Fitting a nanobody to a bacterial ASCH domain-containing protein

This site mixes oily side chains with acidic ones. Phenylalanines, methionines and a tryptophan lie among glutamates and aspartates, so a binder must cover nonpolar surface without stranding charged groups away from water. All structures and binding effects here are computed predictions, and none has been measured.

Target: MTAQHHSVKIMWENYLKAKKEKDNEEPNEKECASWHFCNNEKDANELAELVLKGIKRATASLYDGYAFEDQSIPEVGNHSIITNWEGVGQCIIKTIKIDVVAFKDVTAEFAKTEGEGDQSLDYWRRGHWKFFSEEKKMMNEEPTEDMLVVCEEFEIVYK

Starting nanobody: EVQLVESGGGLVQPGGSLRLSCAASGRTSIISLVGWFRQAPGKGRELVASIGVGSGRTYYPDSVEGRFTISRDNAKRMVYLQMNSLRAEDTAVYYCAALGRRRSPGDEPYWGQGTQVTVSS

In silico complex, binder last:
């Protein structure tokens, strides 16, 4: 029942106006999903700040989670408005790369691009194993090194 | 934040039925998956049912399939577990747990405090 914060619509409208002026063509996007990272205030705000600083430029999710929810994985060109915990718009990101790879094949370069913690692959693997395992167990499955991960890279297109 | 409160546990005879409820409060809009888990003494927690909040898609392990049914009422922020044909092996503390999809390392599931189900003659 949480209403969208007014800043999200304003930010999207301002972005579309700026893009139309710059590109001299009618934008083809009418709405954009808005969301925050994480399920707690501290982490949600910290990760939004990392995105704003250009440190966090990727995110990872469990491929099987999309199938469970009857959803498509993200596509290159999708826009999202990243909010803080309170729902206040922080920036607009655009998806620029999608790879679906086994958990064991996620690279140190991707972990650095994701930009969380000390940015190491070891940190990335420990954290993602833990929370992907929780999701897999809710799907009545065990986690494996071969489980598929959606590796999404993005760039800020508006602040 | 999200709080989960389980209810409906108790003592029941083999072959009997119980309905567990999980009431969610707080920022429930971030939740995408809800599951019921159980933990018998000396054992780890095991899934007994899960449901996608948006999709309604459900999962059950073989041990309870056909006997347990998970359902949701999104308007009331409730998730239910109907347990039929109960067996002694179903005796455990039952927990409701919830996850959101858009997560990063450091996210934890939300857990309720648990409700005891005891099946004995």
């Amino acid at each position: 029942m949480t209403a969208q914060h007014h800043s999200v619509k304003i930010m999207w409208e301002n972005y579309l106006k700026a893009k139309k002026e710059k590109d001299n063509e009618e934008p083809n996007e009418k709405e954009c999903a808005s969301w925050h990272f994480c399920n707690n205030e501290k982490d949600a705000n910290e990760l939004a700040e990392l995105v704003l600083k250009g440190i966090k430029r990727a995110t990872a999710s469990l491929y099987d989670g999309y199938a469970f929810e009857d959803q498509s994985i993200p596509e290159v060109g999708n826009h999202s408005i990243i909010t803080n915990w309170e729902g206040v718009g922080q920036c607009i990101i655009k998806t620029i790369k999608i790879d679906v790879v086994a958990f064991k094949d996620v690279t140190a370069e991707f972990a650095k691009t994701e930009g969380e913690g000390d940015q190491s692959l070891d940190y990335w693997r420990r954290g993602h194993w833990k929370f992907f395992s929780e999701e897999k167990k809710m799907m009545n499955e065990e986690p494996t090194e071969d489980m598929l991960v959606v590796c999404e890279e993005f760039e800020i297109v508006y602040k | 934040e999200v709080q989960l409160v389980e209810s409906g546990g108790g003592l029941v005879q083999p072959g009997g039925s119980l309905r567990l409820s999980c009431a969610a409060s707080g920022r429930t809009s971030i939740i995408s998956l809800v599951g019921w888990f159980r933990q018998a003494p000396g054992k780890g927690r095991e899934l007994v049912a899960s449901i996608g909040v948006g999709s309604g898609r459900t999962y059950y392990p073989d041990s309870v399939e056909g006997r347990f049914t998970i359902s949701r009422d999104n308007a009331k922020r409730m998730v239910y577990l109907q347990m039929n044909s109960l067996r002694a092996e179903d005796t455990a503390v039952y927990y409701c747990a919830a996850l959101g999809r858009r997560r990063s390392p450091g996210d934890e599931p939300y857990w309720g405090q648990g409700t005891q189900v005891t099946v004995s003659s």

Numbering runs sequentially along each chain, rather than by an antibody scheme. Every mutation is in the binder, and each design is compared with the baseline, the best design so far.

Problem: What are S50D and L99G likely to do to binding?

Solution: Likely diminish it greatly. In the starting binder, S50 in CDR2 hydrogen-bonds to the backbone of target M138, while L99 in CDR3 rests against target E134, E135 and M138. The variant has no reliably modelled pose. A charge beside methionine and the loss of leucine's bulk could each be costly. Neither mutation is kept.

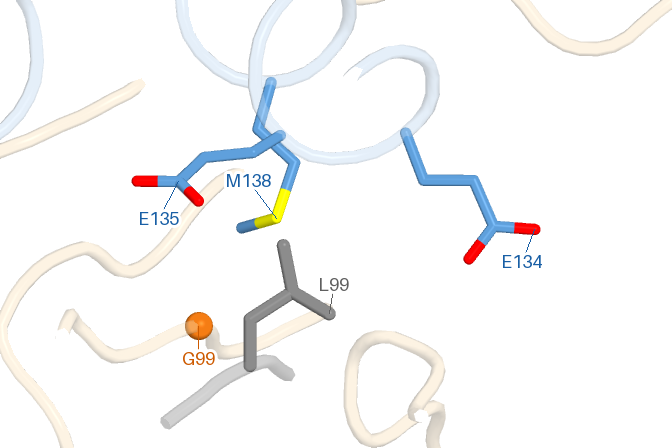
L99G near target E134, E135 and M138, with the old side chain gray, the new orange and target residues blue. Only one of the repeated predictions is pictured each time, with dashes for its possible hydrogen bonds; the text goes by what most predictions agree on, which may be fewer bonds.

Problem: Is predicted binding diminished in the I30S, V53T, R101S, R102Y variant?

Solution: No, it is about the same. In CDR3, Y102 trades arginine's contacts with target W35 and C38 for target G65, Y66, E69 and Q71, and S101 has no steady partner. S30 in CDR1 loosens from target N39, while T53 in CDR2 remains peripheral. Gains and losses may cancel, and the baseline stands.

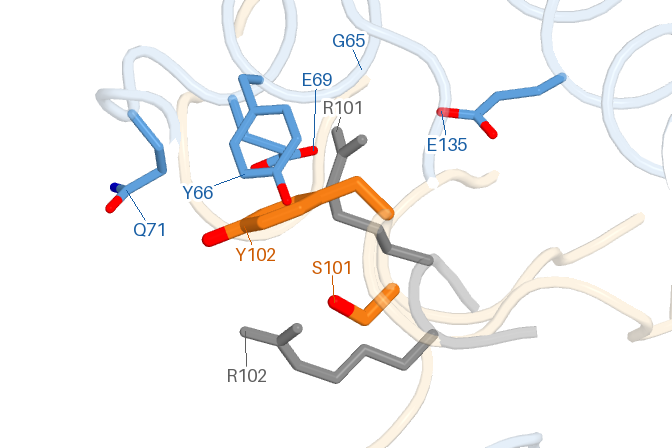
R102Y and R101S near target G65, Y66, E69, Q71 and E135, with the old binder laid onto the new pose.

Problem: Might the G52K, L99H variant be expected to bind more poorly?

Solution: Yes, far poorer binding is expected. K52 in CDR2 reaches target E69 but forms no salt bridge. H99 still meets target E135 and M138 and adds F131, yet binder R102, R103 and D107 lose hydrogen bonds to the target backbone. A rigid, polar ring may fit here less well than leucine. Both mutations are dropped.

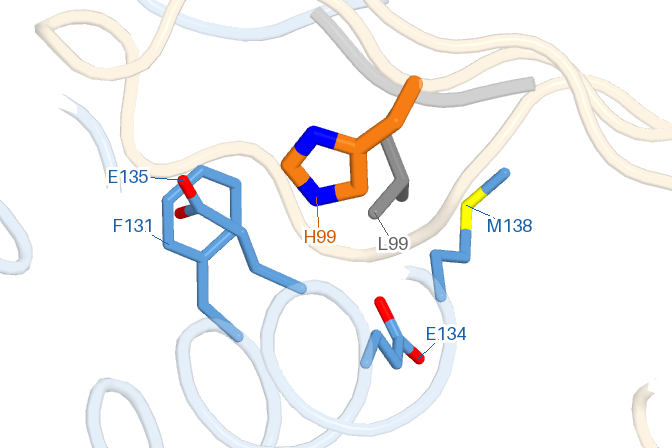
L99H beside target F131, E134, E135 and M138.

Problem: Do V34M, G52Y, P105L and P109L make this a better binder?

Solution: No, a far worse one is predicted. Y52 gains target F68, E69 and M139, while M34 in CDR1 stays marginal. In CDR3, L109 keeps target E134, and L105 leaves target F131 and reaches E116 and Y123. Removing two prolines may loosen that loop, although no single mutation can be blamed. The baseline is unchanged.

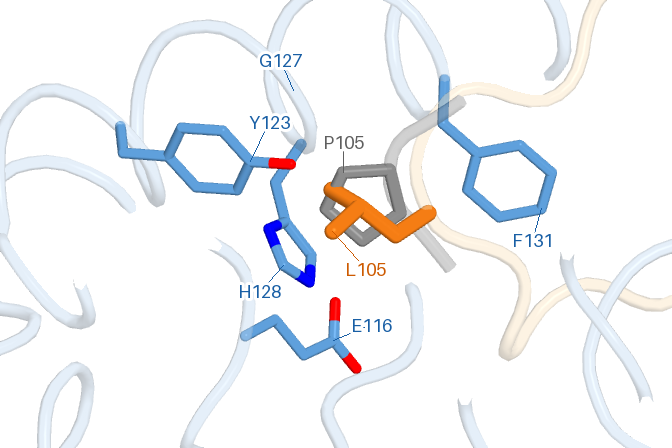
P105L among target E116, Y123, G127, H128 and F131.

Problem: Is the L33F, I51W variant a predicted gain or loss for binding?

Solution: Seemingly a large loss. F33 in CDR1 extends leucine's contact with target F68 to E69, E135 and M138, but W51 in CDR2 finds no lasting partner. Binder Y59 leaves target F68 and M139 for N140, suggesting that the added bulk displaces a neighbor. Neither mutation is retained.

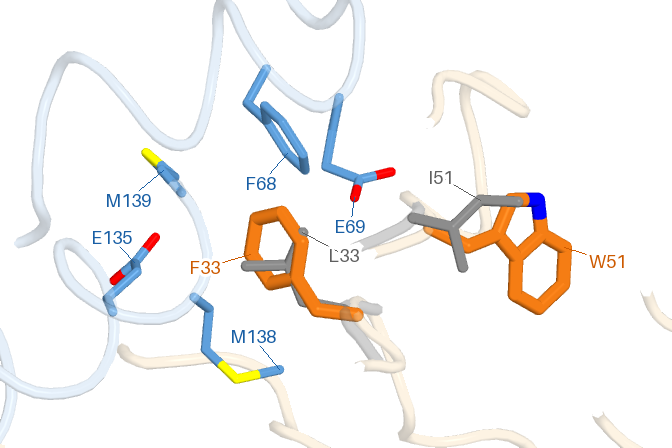
L33F and I51W near target F68, E69, E135, M138 and M139.

Problem: What are L33I, S104D, P105R and P109S likely to do to binding?

Solution: Likely diminish it. In CDR3, D104 and R105 form salt bridges with target K56 and E116, respectively, but D104 also sits near the acidic target E114 and E116. I33 adds target M138, while S109 only grazes target E134. Repulsion and the lost prolines may outweigh the new charge pairs. The baseline holds.

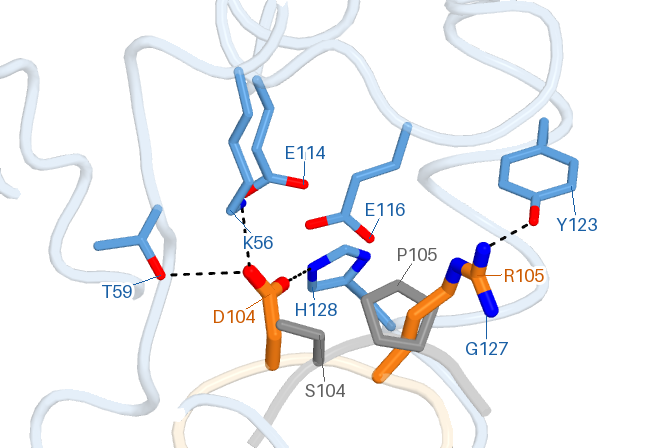
S104D and P105R with target K56, T59, E114, E116, Y123, G127 and H128.

Problem: Is predicted binding diminished in the R27W, L33M, G52W, R57S variant?

Solution: Yes, severely. Replacing R27 in CDR1 removes hydrogen bonds to target H36 and the W85 backbone. Replacing R57 in CDR2 removes a salt bridge to target D70 and a bond to the A67 backbone. In a shifted pose, W52 covers target G65, F68, E69 and M139, and M33 moves from target F68 to M138. That coverage apparently cannot make up the losses, and the design is set aside.

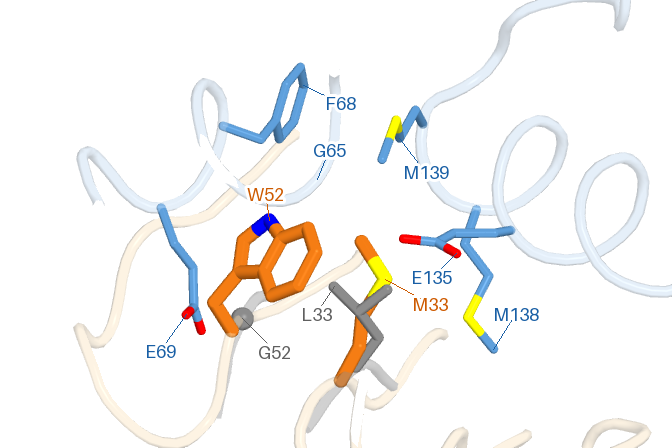
G52W and L33M near target G65, F68, E69, E135, M138 and M139.

Problem: Might the Y59W, R102G variant be expected to bind more poorly?

Solution: Yes, poorer binding is expected. W59 in CDR2 touches the same target F68 and M139 as tyrosine. G102 gives up target W35 and the backbone bond to C38, and binder R103 loses target F131. Glycine may leave CDR3 too flexible. Neither mutation carries forward.

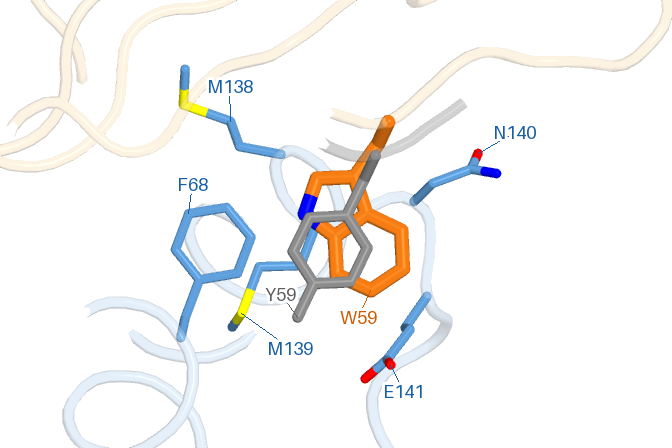
Y59W beside target F68, M138, M139, N140 and E141.

Problem: Does G35V make this a better binder?

Solution: No, the prediction is far worse. Binder G35, at the end of CDR1, only brushes target M138, and with valine there no dependable pose emerges. This isolated change suggests that a branched side chain has no room here. Glycine stays.

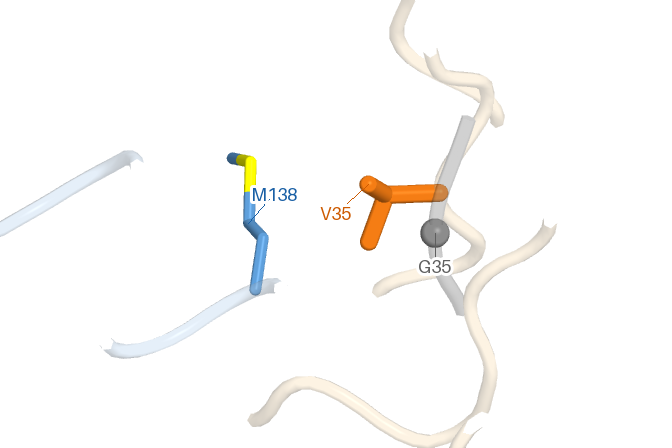
G35V next to target M138.

Problem: Is the S29F, I30N, Y59M, R101Y variant a predicted gain or loss for binding?

Solution: Seemingly a gain. N30 exchanges contact with target N39 for a hydrogen bond to H36, which binder R27 releases. M59 keeps target F68 and M139 and adds N140. The formerly peripheral position 101 now leans on target W35, while F29 in CDR1 has no steady contact. Binder residues 53 to 55 also gain backbone hydrogen bonds to target E69, perhaps because flexible methionine lets CDR2 settle. Credit cannot be divided, and all four mutations enter the baseline.

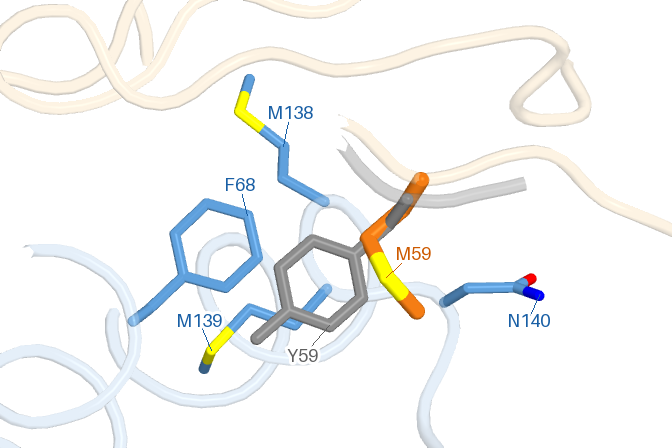
Y59M beside target F68, M138, M139 and N140.

Problem: What is G52Y alone likely to do to binding?

Solution: Likely enhance it. Where glycine hardly reaches the target, tyrosine lies against target F68 and E69 and hydrogen-bonds to E135. A ring with a polar tip plausibly suits this oily, acidic patch, despite the loss of two CDR2 backbone bonds to E69. Its earlier showing may reflect the accompanying mutations or the different baseline. Y52 is kept.

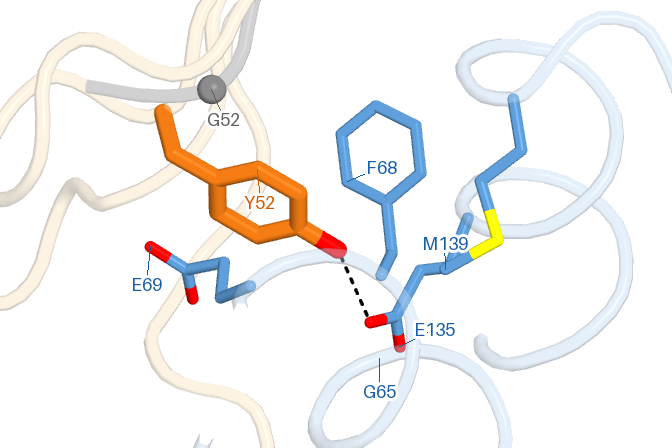
G52Y among target G65, F68, E69, E135 and M139.

Problem: Is predicted binding diminished in the Y52K, S104V variant?

Solution: Yes, greatly. K52 still touches target F68 and E69 but loses the bond to E135. V104 lies against target F37 and C38 but lacks the hydroxyl with which serine bonds to the C38 backbone. The pose shifts, perhaps because both polar links are gone. The baseline keeps Y52 and S104.

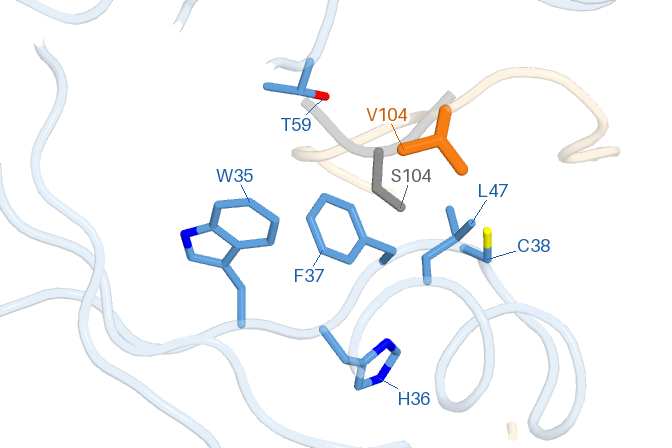
S104V near target W35, H36, F37, C38, L47 and T59.

Problem: Might the L33F, S50G variant be expected to bind more poorly?

Solution: Yes, much poorer binding is expected. G50 loses serine's hydrogen bond and contact with target M138. F33 keeps M138 but exchanges target E135 for F68, and binder Y52 loses its bond to E135. Either crowding or the missing hydroxyl could be responsible. Both mutations are discarded.

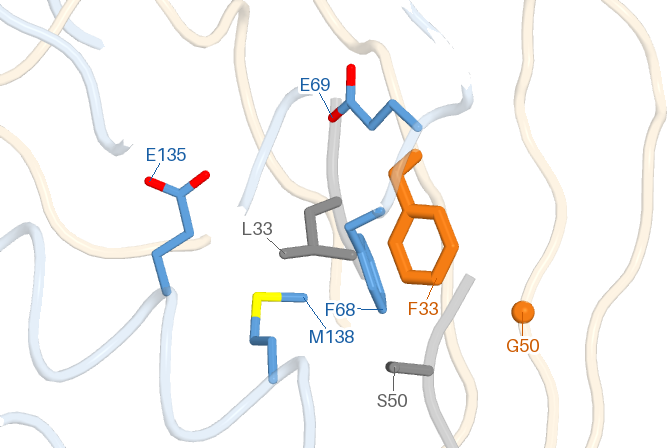
L33F and S50G near target F68, E69, E135 and M138.

Problem: Do F29I and A97V make this a better binder?

Solution: Yes, they are predicted to. F29, which by now touches target W35, gives way to an isoleucine that only skims target T2. At the base of CDR3, V97 is as marginal to target M138 as alanine is. The pose shifts: binder R102 regains target W35 and its backbone bond with C38, and binder S55 bonds to the target F68 backbone. The benefit therefore seems indirect. Both mutations join the baseline.

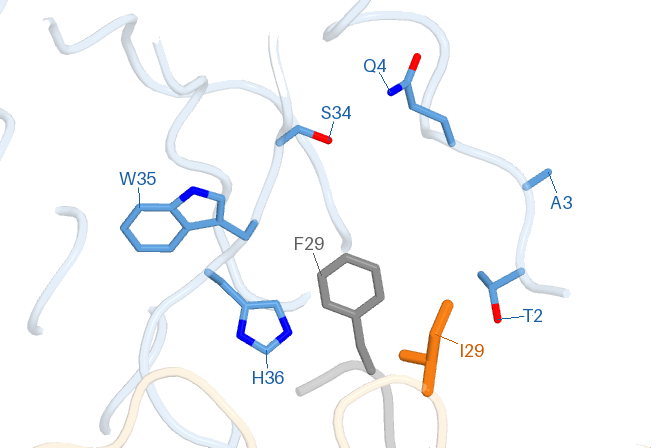
F29I near target T2, A3, Q4, S34, W35 and H36.

Problem: Is the M59P, S104N variant a predicted gain or loss for binding?

Solution: Seemingly a loss. P59 retains target M139 but no longer reaches F68. N104 touches target C38 and L47, giving up the hydrogen bond that serine makes to target E116 in this baseline. Either loss could matter, and neither mutation is kept.

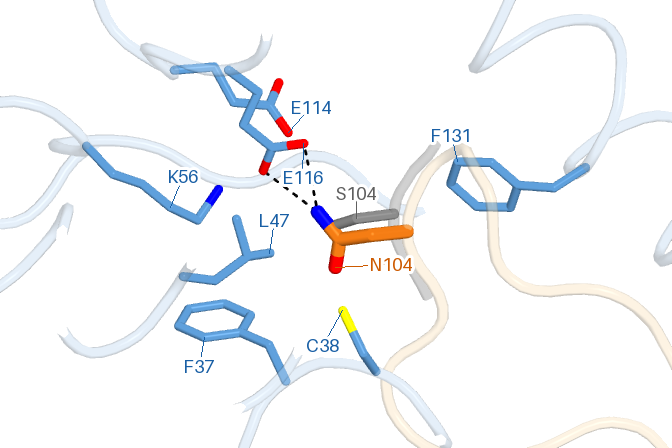
S104N among target F37, C38, L47, K56, E114, E116 and F131.

The best design overall carries S29I, I30N, G52Y, Y59M, A97V and R101Y. It has a confidently modelled interface and is predicted to bind far better than the start.

Final nanobody: EVQLVESGGGLVQPGGSLRLSCAASGRTINISLVGWFRQAPGKGRELVASIYVGSGRTMYPDSVEGRFTISRDNAKRMVYLQMNSLRAEDTAVYYCVALGYRRSPGDEPYWGQGTQVTVSS

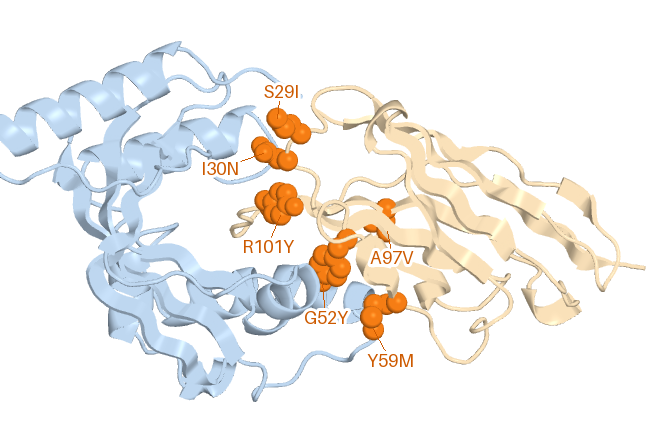
The final complex, with the target pale blue, the binder pale orange and side chains that differ from the start as orange spheres.

The predictions favor nonpolar cover for target M138, supplied by binder L33, F37, L47 and L99, with a small hydroxyl at 50 bonding to its backbone and glycine leaving room at 35. Around target F68, they favor tyrosine at 52 and methionine at 59. The Y52 bond to target E135 is absent from the final model, so the ring's contact appears the more durable feature.

Polar groups are favored where they have partners: binder R27 and N30 with target H36, R57 with D70, Y101 with E69, R103 with E134 and E135, S104 with E116, and E108 with K130. Binder R102 holds target W35 and C38, while prolines 105 and 109 sit against the helical surface around target F131 and E134.

The predictions most directly discourage valine at 35. Less certainly, since these mutations come in groups, they discourage replacing S50, L99, S104 or the CDR3 prolines, removing R27 and R57, and placing phenylalanine at 33 or lysine at 52.